The target is a PaaI family thioesterase from Ignisphaera, possibly a single domain of the full protein. The site spans a largely hydrophobic helical surface, the exposed edge of a β-sheet and the loops around them. The design is an 81-residue minibinder.

Target sequence: MTESQTLTESIPAAFKDSLKVKEFREDKTNNCIELVYDFSHDLLDQYGNIHGSVLALLSIIAAESIARMQIFSDEYLVAISHTINFISQPDTLGDLELRSCVIGKGGRVIHVQTAISCHGKEIANALTMFIAEQSA

Starting binder sequence: SDEEIERAFEEALDRLLKALMREIRRRYPPNSEEFHERAQQVFKYALMLRFFFHKALGLPPDGGPFRPGDTVTIDFRKLIQ

Folding the sequences together gives this model.
Amino acid sequence: MTESQTLTESIPAAFKDSLKVKEFREDKTNNCIELVYDFSHDLLDQYGNIHGSVLALLSIIAAESIARMQIFSDEYLVAISHTINFISQPDTLGDLELRSCVIGKGGRVIHVQTAISCHGKEIANALTMFIAEQSA
Amino acid sequence: SDEEIERAFEEALDRLLKALMREIRRRYPPNSEEFHERAQQVFKYALMLRFFFHKALGLPPDGGPFRPGDTVTIDFRKLIQ
Repeated sequence: MTESQTLTESIPAAFKDSLKVKEFREDKTNNCIELVYDFSHDLLDQYGNIHGSVLALLSIIAAESIARMQIFSDEYLVAISHTINFISQPDTLGDLELRSCVIGKGGRVIHVQTAISCHGKEIANALTMFIAEQSA
Repeated sequence: SDEEIERAFEEALDRLLKALMREIRRRYPPNSEEFHERAQQVFKYALMLRFFFHKALGLPPDGGPFRPGDTVTIDFRKLIQ
């Protein structure tokens, strides 16, 4: 599997120098992945906070990655919804840690929960829903 | 005002997204893998454009959604209609 290469290709080109995948780990027991991003200060707003659009982008990409591991090669994902809760901002900036887990499956529906943290402090939490469809 | 500028941006972004989705629907069969991949990419670029707009104008992030305590739901079905 080329999870790291797939994750890198999912990042819009304008952000690729600012968001580097530093670590990728699978937790097959809990049906999760863990990601660590080397985060560039270029992606901060004027108050030094992490912009919510960046958090939304990273959470969708992580959710897509674990959901894609749940489908067969003759299937593809259709994203249905993404709900993100913005919880806090880090006290000290550092690497962003993401953990995305499949929390439910029913029929062709896949539910993924993603947590974003920095130095162990939860920054945002998202719930993403996908449907697996058959390739033509 | 900052509120007027933000509303004008969001209205312009909405019009742009609708035009891009019309073109994607013209080029790719609905409910095809390629259609859904393109639609999701348009959404990702919209997030990036919002970030750059806010940064270019110095708009405070606490003036709208995306602050601690906020919840945002993106309904992809509405984007691909």

All structures and outcomes here come from computational prediction, so real binding may differ.

At the start, the binder's second helix lies across the target's Pro12, Phe15, His51, Leu57 and Ile60. Binder residues 69 to 76 run along the sheet edge, hydrogen bonding to the backbone of the target's Ile80, His82, Ile84 and Phe86. Each step makes one or two swaps in the current lead, the best binder so far.

Step 1 tries H54F in the second helix, and predicted binding is reduced. The binder's His54 both packs against and hydrogen bonds to the target's His51, whereas phenylalanine holds no steady contact. Its ring cannot supply that hydrogen bond, which may explain the loss.

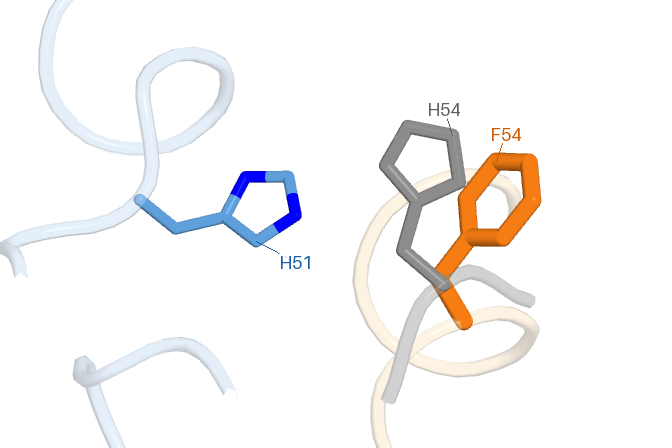
H54F beside the target's His51, with the old side chain in gray, the new one in orange and target residues in blue. Each close-up shows one of several predicted models, with close polar atoms joined by dashes; the text counts only contacts that most of the models share.

Step 2 pairs G69A in the binder's strand with F76N in its third helix. Predicted affinity is lower. Gly69 makes a backbone hydrogen bond with the target's Phe86, which alanine only grazes. The binder's Phe76 covers target residues Ala79 through His82; asparagine keeps the backbone bond to Ile80 and adds a bond to Ala79, but packs only against Ile80. Weaker strand pairing or lost aromatic packing could be responsible.

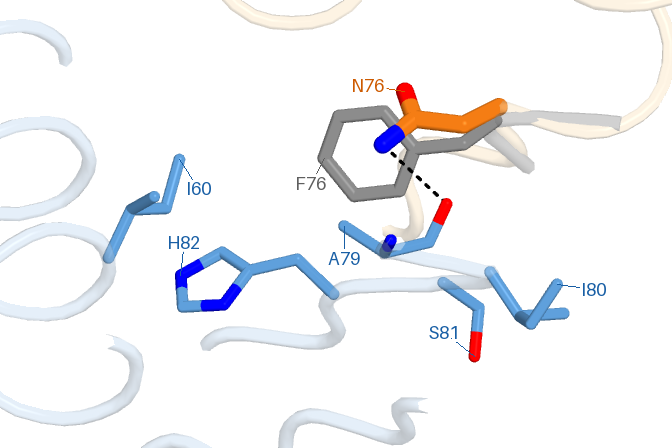
F76N with the target's Ile60, Ala79, Ile80, Ser81 and His82.

Step 3 combines F66L and D75R, and predicted binding is sharply reduced. Phe66, in the binder loop before the strand, rests on the target's Gly52 and Phe86, while the strand's Asp75 just brushes the target's Ile80. The variant cannot be placed on the target with confidence. Losing the ring is a plausible cause, but so is reversing the charge.

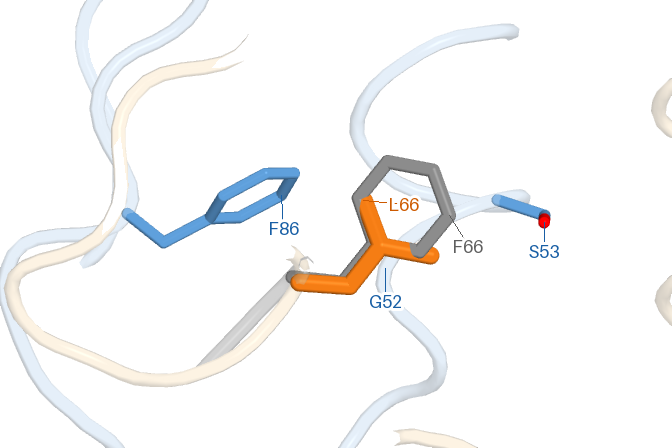
F66L with the target's Gly52, Ser53 and Phe86.

With H54K and D75E in step 4, predicted affinity is lower. Lysine, like phenylalanine before it, fails to hold the target's His51, and glutamate only skims the target's Ile80 and Ser81. The repeat suggests that histidine's compact polar ring suits position 54, though this pair does not isolate it.

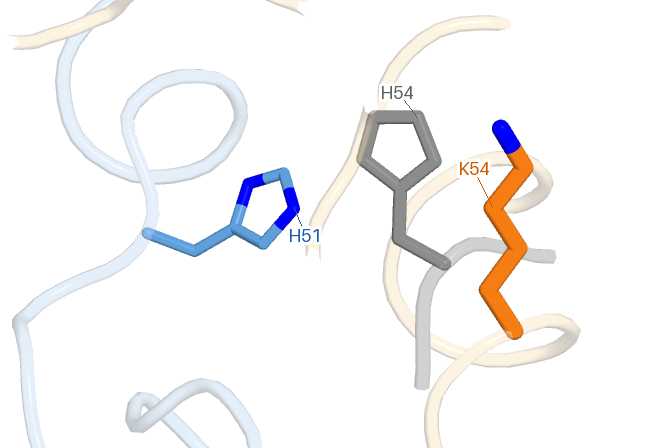
H54K next to the target's His51.

Step 5, P68S, leaves predicted binding essentially unchanged. The loop proline sits against the target's Ser88, and serine makes only glancing contact with target residues Phe86 through Gln89. That packing seems dispensable.

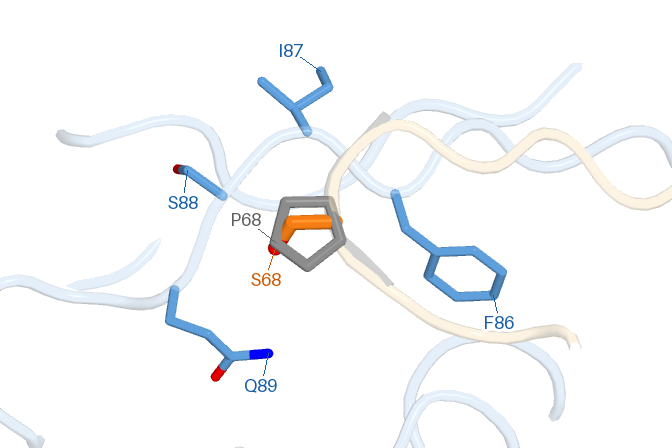
P68S with the target's Phe86, Ile87, Ser88 and Gln89.

R22A, in step 6, makes no clear difference to predicted affinity. Neither side chain at this first-helix position has a steady partner on the target. The binder's Leu47 slips off the target's Ser53, apparently at little cost.

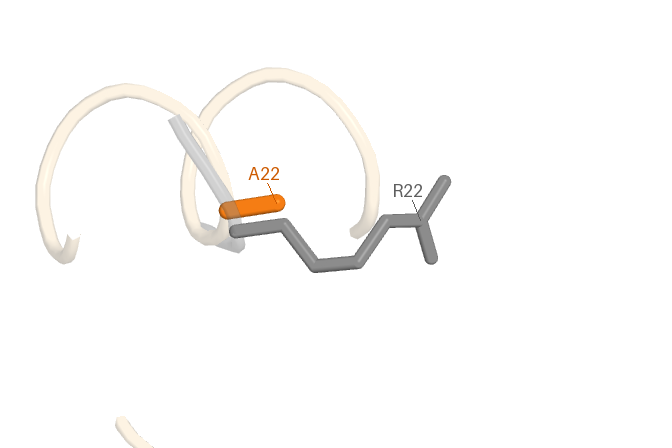
R22A, with no target residue near enough to draw.

In step 7, K44L keeps predicted binding about level. Lys44, on the binder's second helix, packs against the target's Leu57 and forms a salt bridge with its Glu64. Leucine retains the packing and gives up the bridge. The binder's Gln40 now hydrogen bonds to Glu64, perhaps compensating.

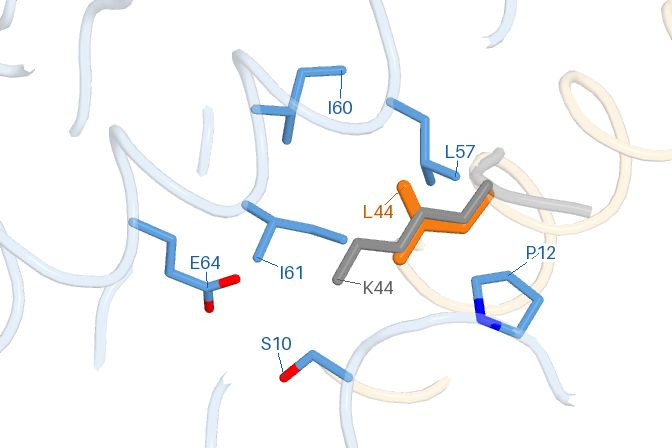
K44L with the target's Ser10, Pro12, Leu57, Ile60, Ile61 and Glu64.

Step 8 brings N31V and V72S, with predicted affinity about the same. The loop residue at 31 loses its backbone hydrogen bond to the target's Tyr76. In the strand, serine gives up valine's packing on the target's Phe86 but stays paired with Ile84. That surviving backbone bond, along with new packing by the binder's Lys55, Pro61 and Pro68, may cushion the losses.

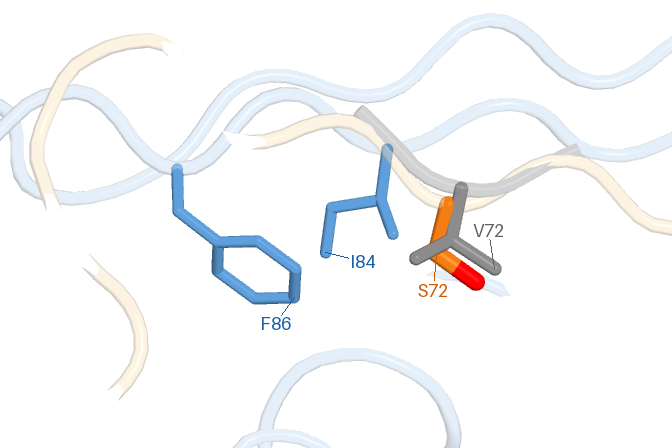
V72S with the target's Ile84 and Phe86.

For F43Y in step 9, predicted binding is again unchanged. The binder's Phe43, in the second helix, leans on the target's Ile60, while tyrosine finds no lasting contact. The ring's contribution there appears small.

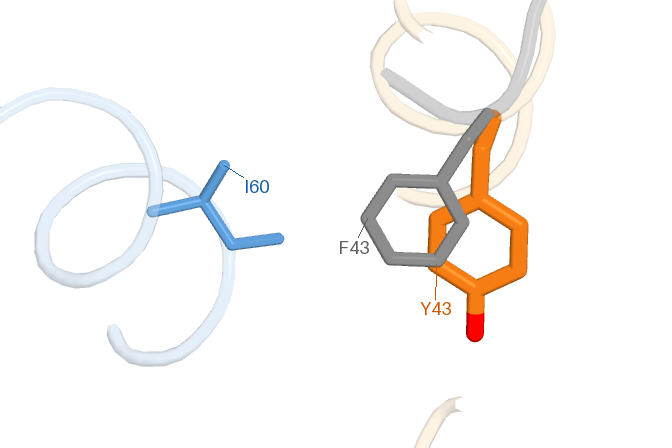
F43Y near the target's Ile60.

Step 10 tries Q40V, and predicted binding is improved. Glutamine at this second-helix position lightly touches the target's Glu64, Leu77 and Ala79; valine just reaches Ile60, Glu64 and Ala79. Nearby, the binder's Phe43 gains packing on the target's His82 and Lys44 on Ile60, while the binder's Phe76 loses His82. A small nonpolar side chain may let the helix settle against this mostly hydrophobic patch. This variant becomes the current lead.

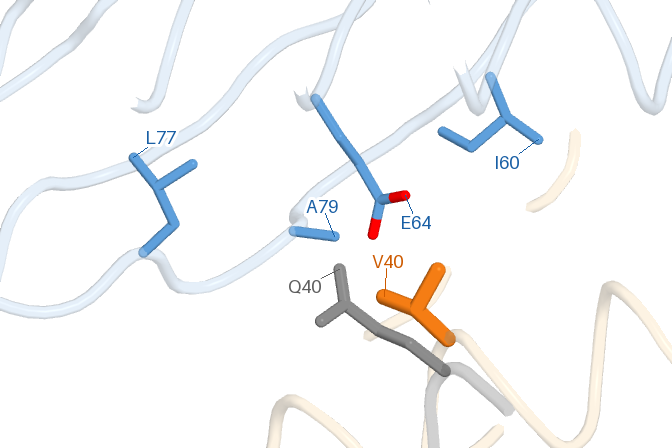
Q40V with the target's Ile60, Glu64, Leu77 and Ala79.

Step 11 applies V40L and K55Y, and predicted affinity comes out lower. The longer leucine presses against the target's charged Glu64. At the far end of the same helix, tyrosine replaces lysine's hydrogen bond to the backbone of the target's Leu44 with simple packing. Either could be unfavorable, and the current lead keeps Val40 and Lys55.

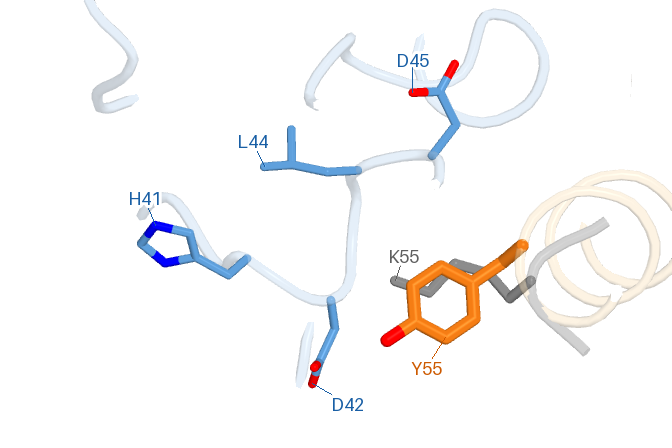
K55Y with the target's His41, Asp42, Leu44 and Asp45.

Step 12 joins E33R and R50T, both in the second helix. Predicted affinity is higher. Arg33 keeps glutamate's packing on the target's Tyr76 and adds hydrogen bonds to the backbone of the target's Ser73 and Glu75. Arginine can donate to backbone carbonyls, which glutamate cannot. Position 50 only grazes the target's His51 after the swap, much as before, and the binder's Gln41 and Lys44 pick up hydrogen bonds to the target's Ser10. The arginine offers an appealing explanation, but it is not tested alone. Both swaps enter the current lead.

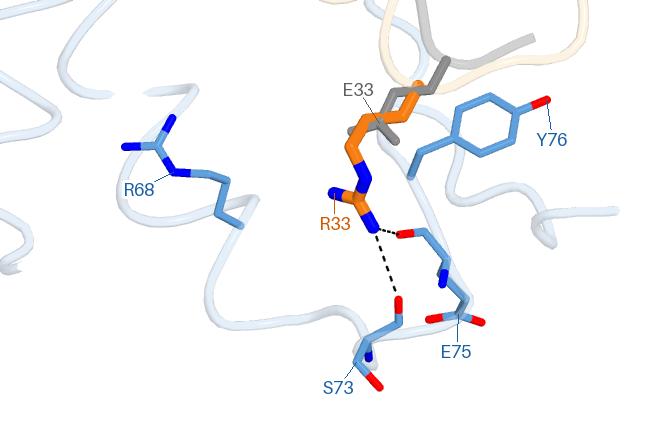
E33R with the target's Arg68, Ser73, Glu75 and Tyr76.

With F43V and D70G in step 13, predicted binding is improved. Valine makes fainter contact with the target's Ile60 than phenylalanine does, and glycine in the strand preserves aspartate's backbone bond with the target's Phe86. No new contact appears, so the contacts do not explain the gain. Both swaps are carried forward.

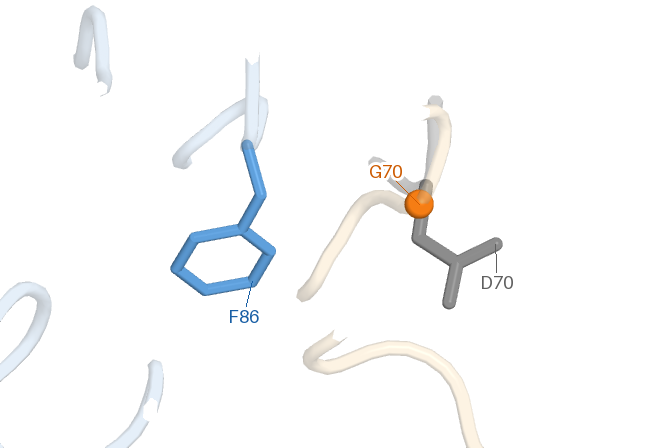
D70G beside the target's Phe86.

E6V, in step 14, leaves predicted affinity where it is. The position lies in the first helix, and neither glutamate nor valine engages the target.

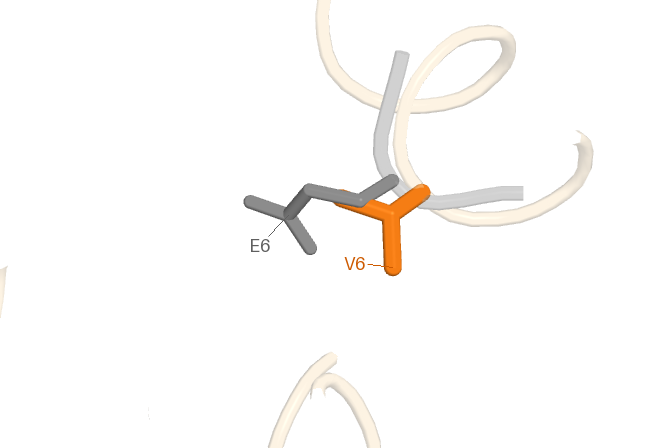
E6V, with no target residue close enough to show.

Step 15 makes two loop swaps, N31D and G64S, and predicted binding is unchanged. Aspartate keeps the hydrogen bond to the target's Tyr76, as befits a bond made through the backbone. Position 64 has no steady target contact either way.

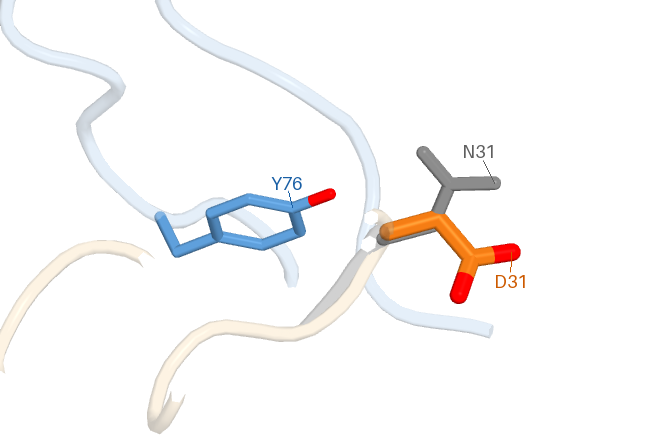
N31D beside the target's Tyr76.

Predicted affinity holds steady with D62E in step 16. Aspartate in this binder loop has no regular partner, and the longer glutamate merely brushes the target's Tyr47.

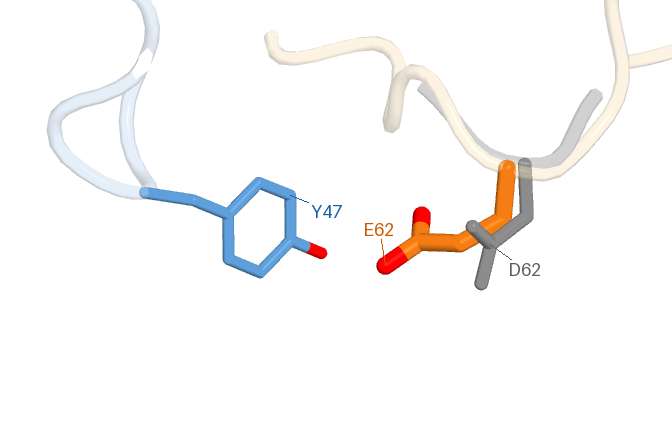
D62E near the target's Tyr47.

Step 17 tests F51A with G64S, and predicted binding is about the same. The binder's Phe51, in the second helix, nestles among the target's Phe15, Leu43, His51 and Val54. Alanine keeps only His51 and gains a backbone hydrogen bond to the target's Ser53, while the binder's Ser64 again stays clear. The contacts do not readily explain why so much packing can go without penalty.

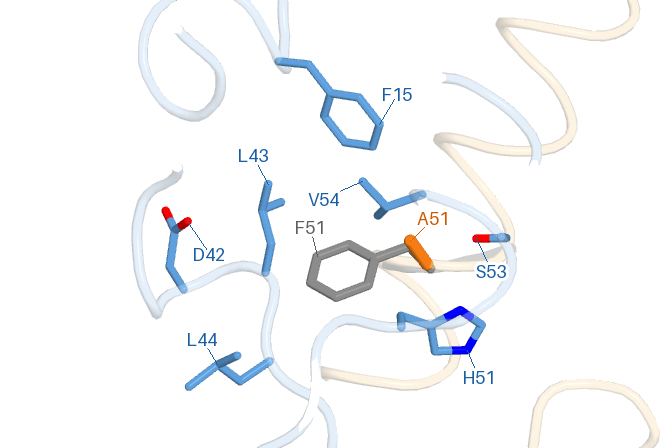
F51A with the target's Phe15, Asp42, Leu43, Leu44, His51, Ser53 and Val54.

The best design overall comes from step 13 and carries E33R, Q40V, F43V, R50T and D70G. Its predicted binding is greatly improved over the start, and its interface is modelled with confidence.

Final binder sequence: SDEEIERAFEEALDRLLKALMREIRRRYPPNSREFHERAVQVVKYALMLTFFFHKALGLPPDGGPFRPGGTVTIDFRKLIQ

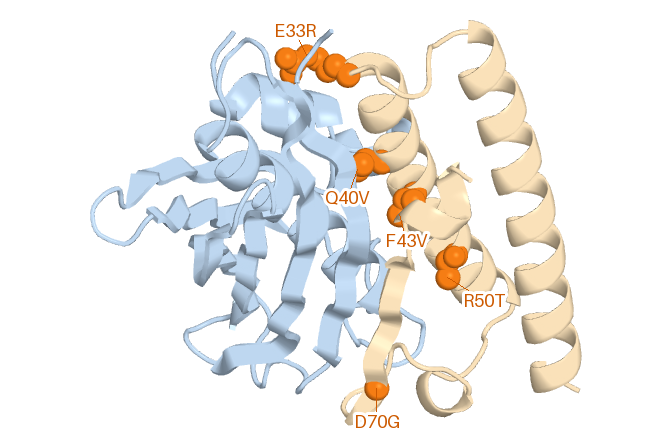
The final complex, with the target in pale blue, the binder in pale orange and side chains that differ from the start as orange spheres.

For this target, the predictions favor a binder that pairs a strand with the sheet edge from Ile80 to Phe86 and lays a helix over the neighboring hydrophobic surface. The strand keeps Gly69 and is flanked by the binder's aromatic Phe66 and Phe76. On the helix, the binder's Leu47, Met48 and Phe52 supply nonpolar packing, though they are untested, and Phe51 packs broadly but appears replaceable.

The favored polar side chains on the binder are histidine at 54, facing the target's His51, and probably arginine at 33 and lysine at 55, both donating hydrogen bonds to target loop or strand backbone. Near the target's Ile60, the predictions favor a small nonpolar valine at binder position 40 and accommodate another at 43. Binder positions 6, 22, 31, 44, 62, 64, 68 and 72 tolerate the swaps tried.

The predictions argue most directly against replacing the binder's His54. They also disfavor G69A with F76N, V40L with K55Y and, above all, F66L with D75R, although the cost within each pair cannot be assigned to one swap.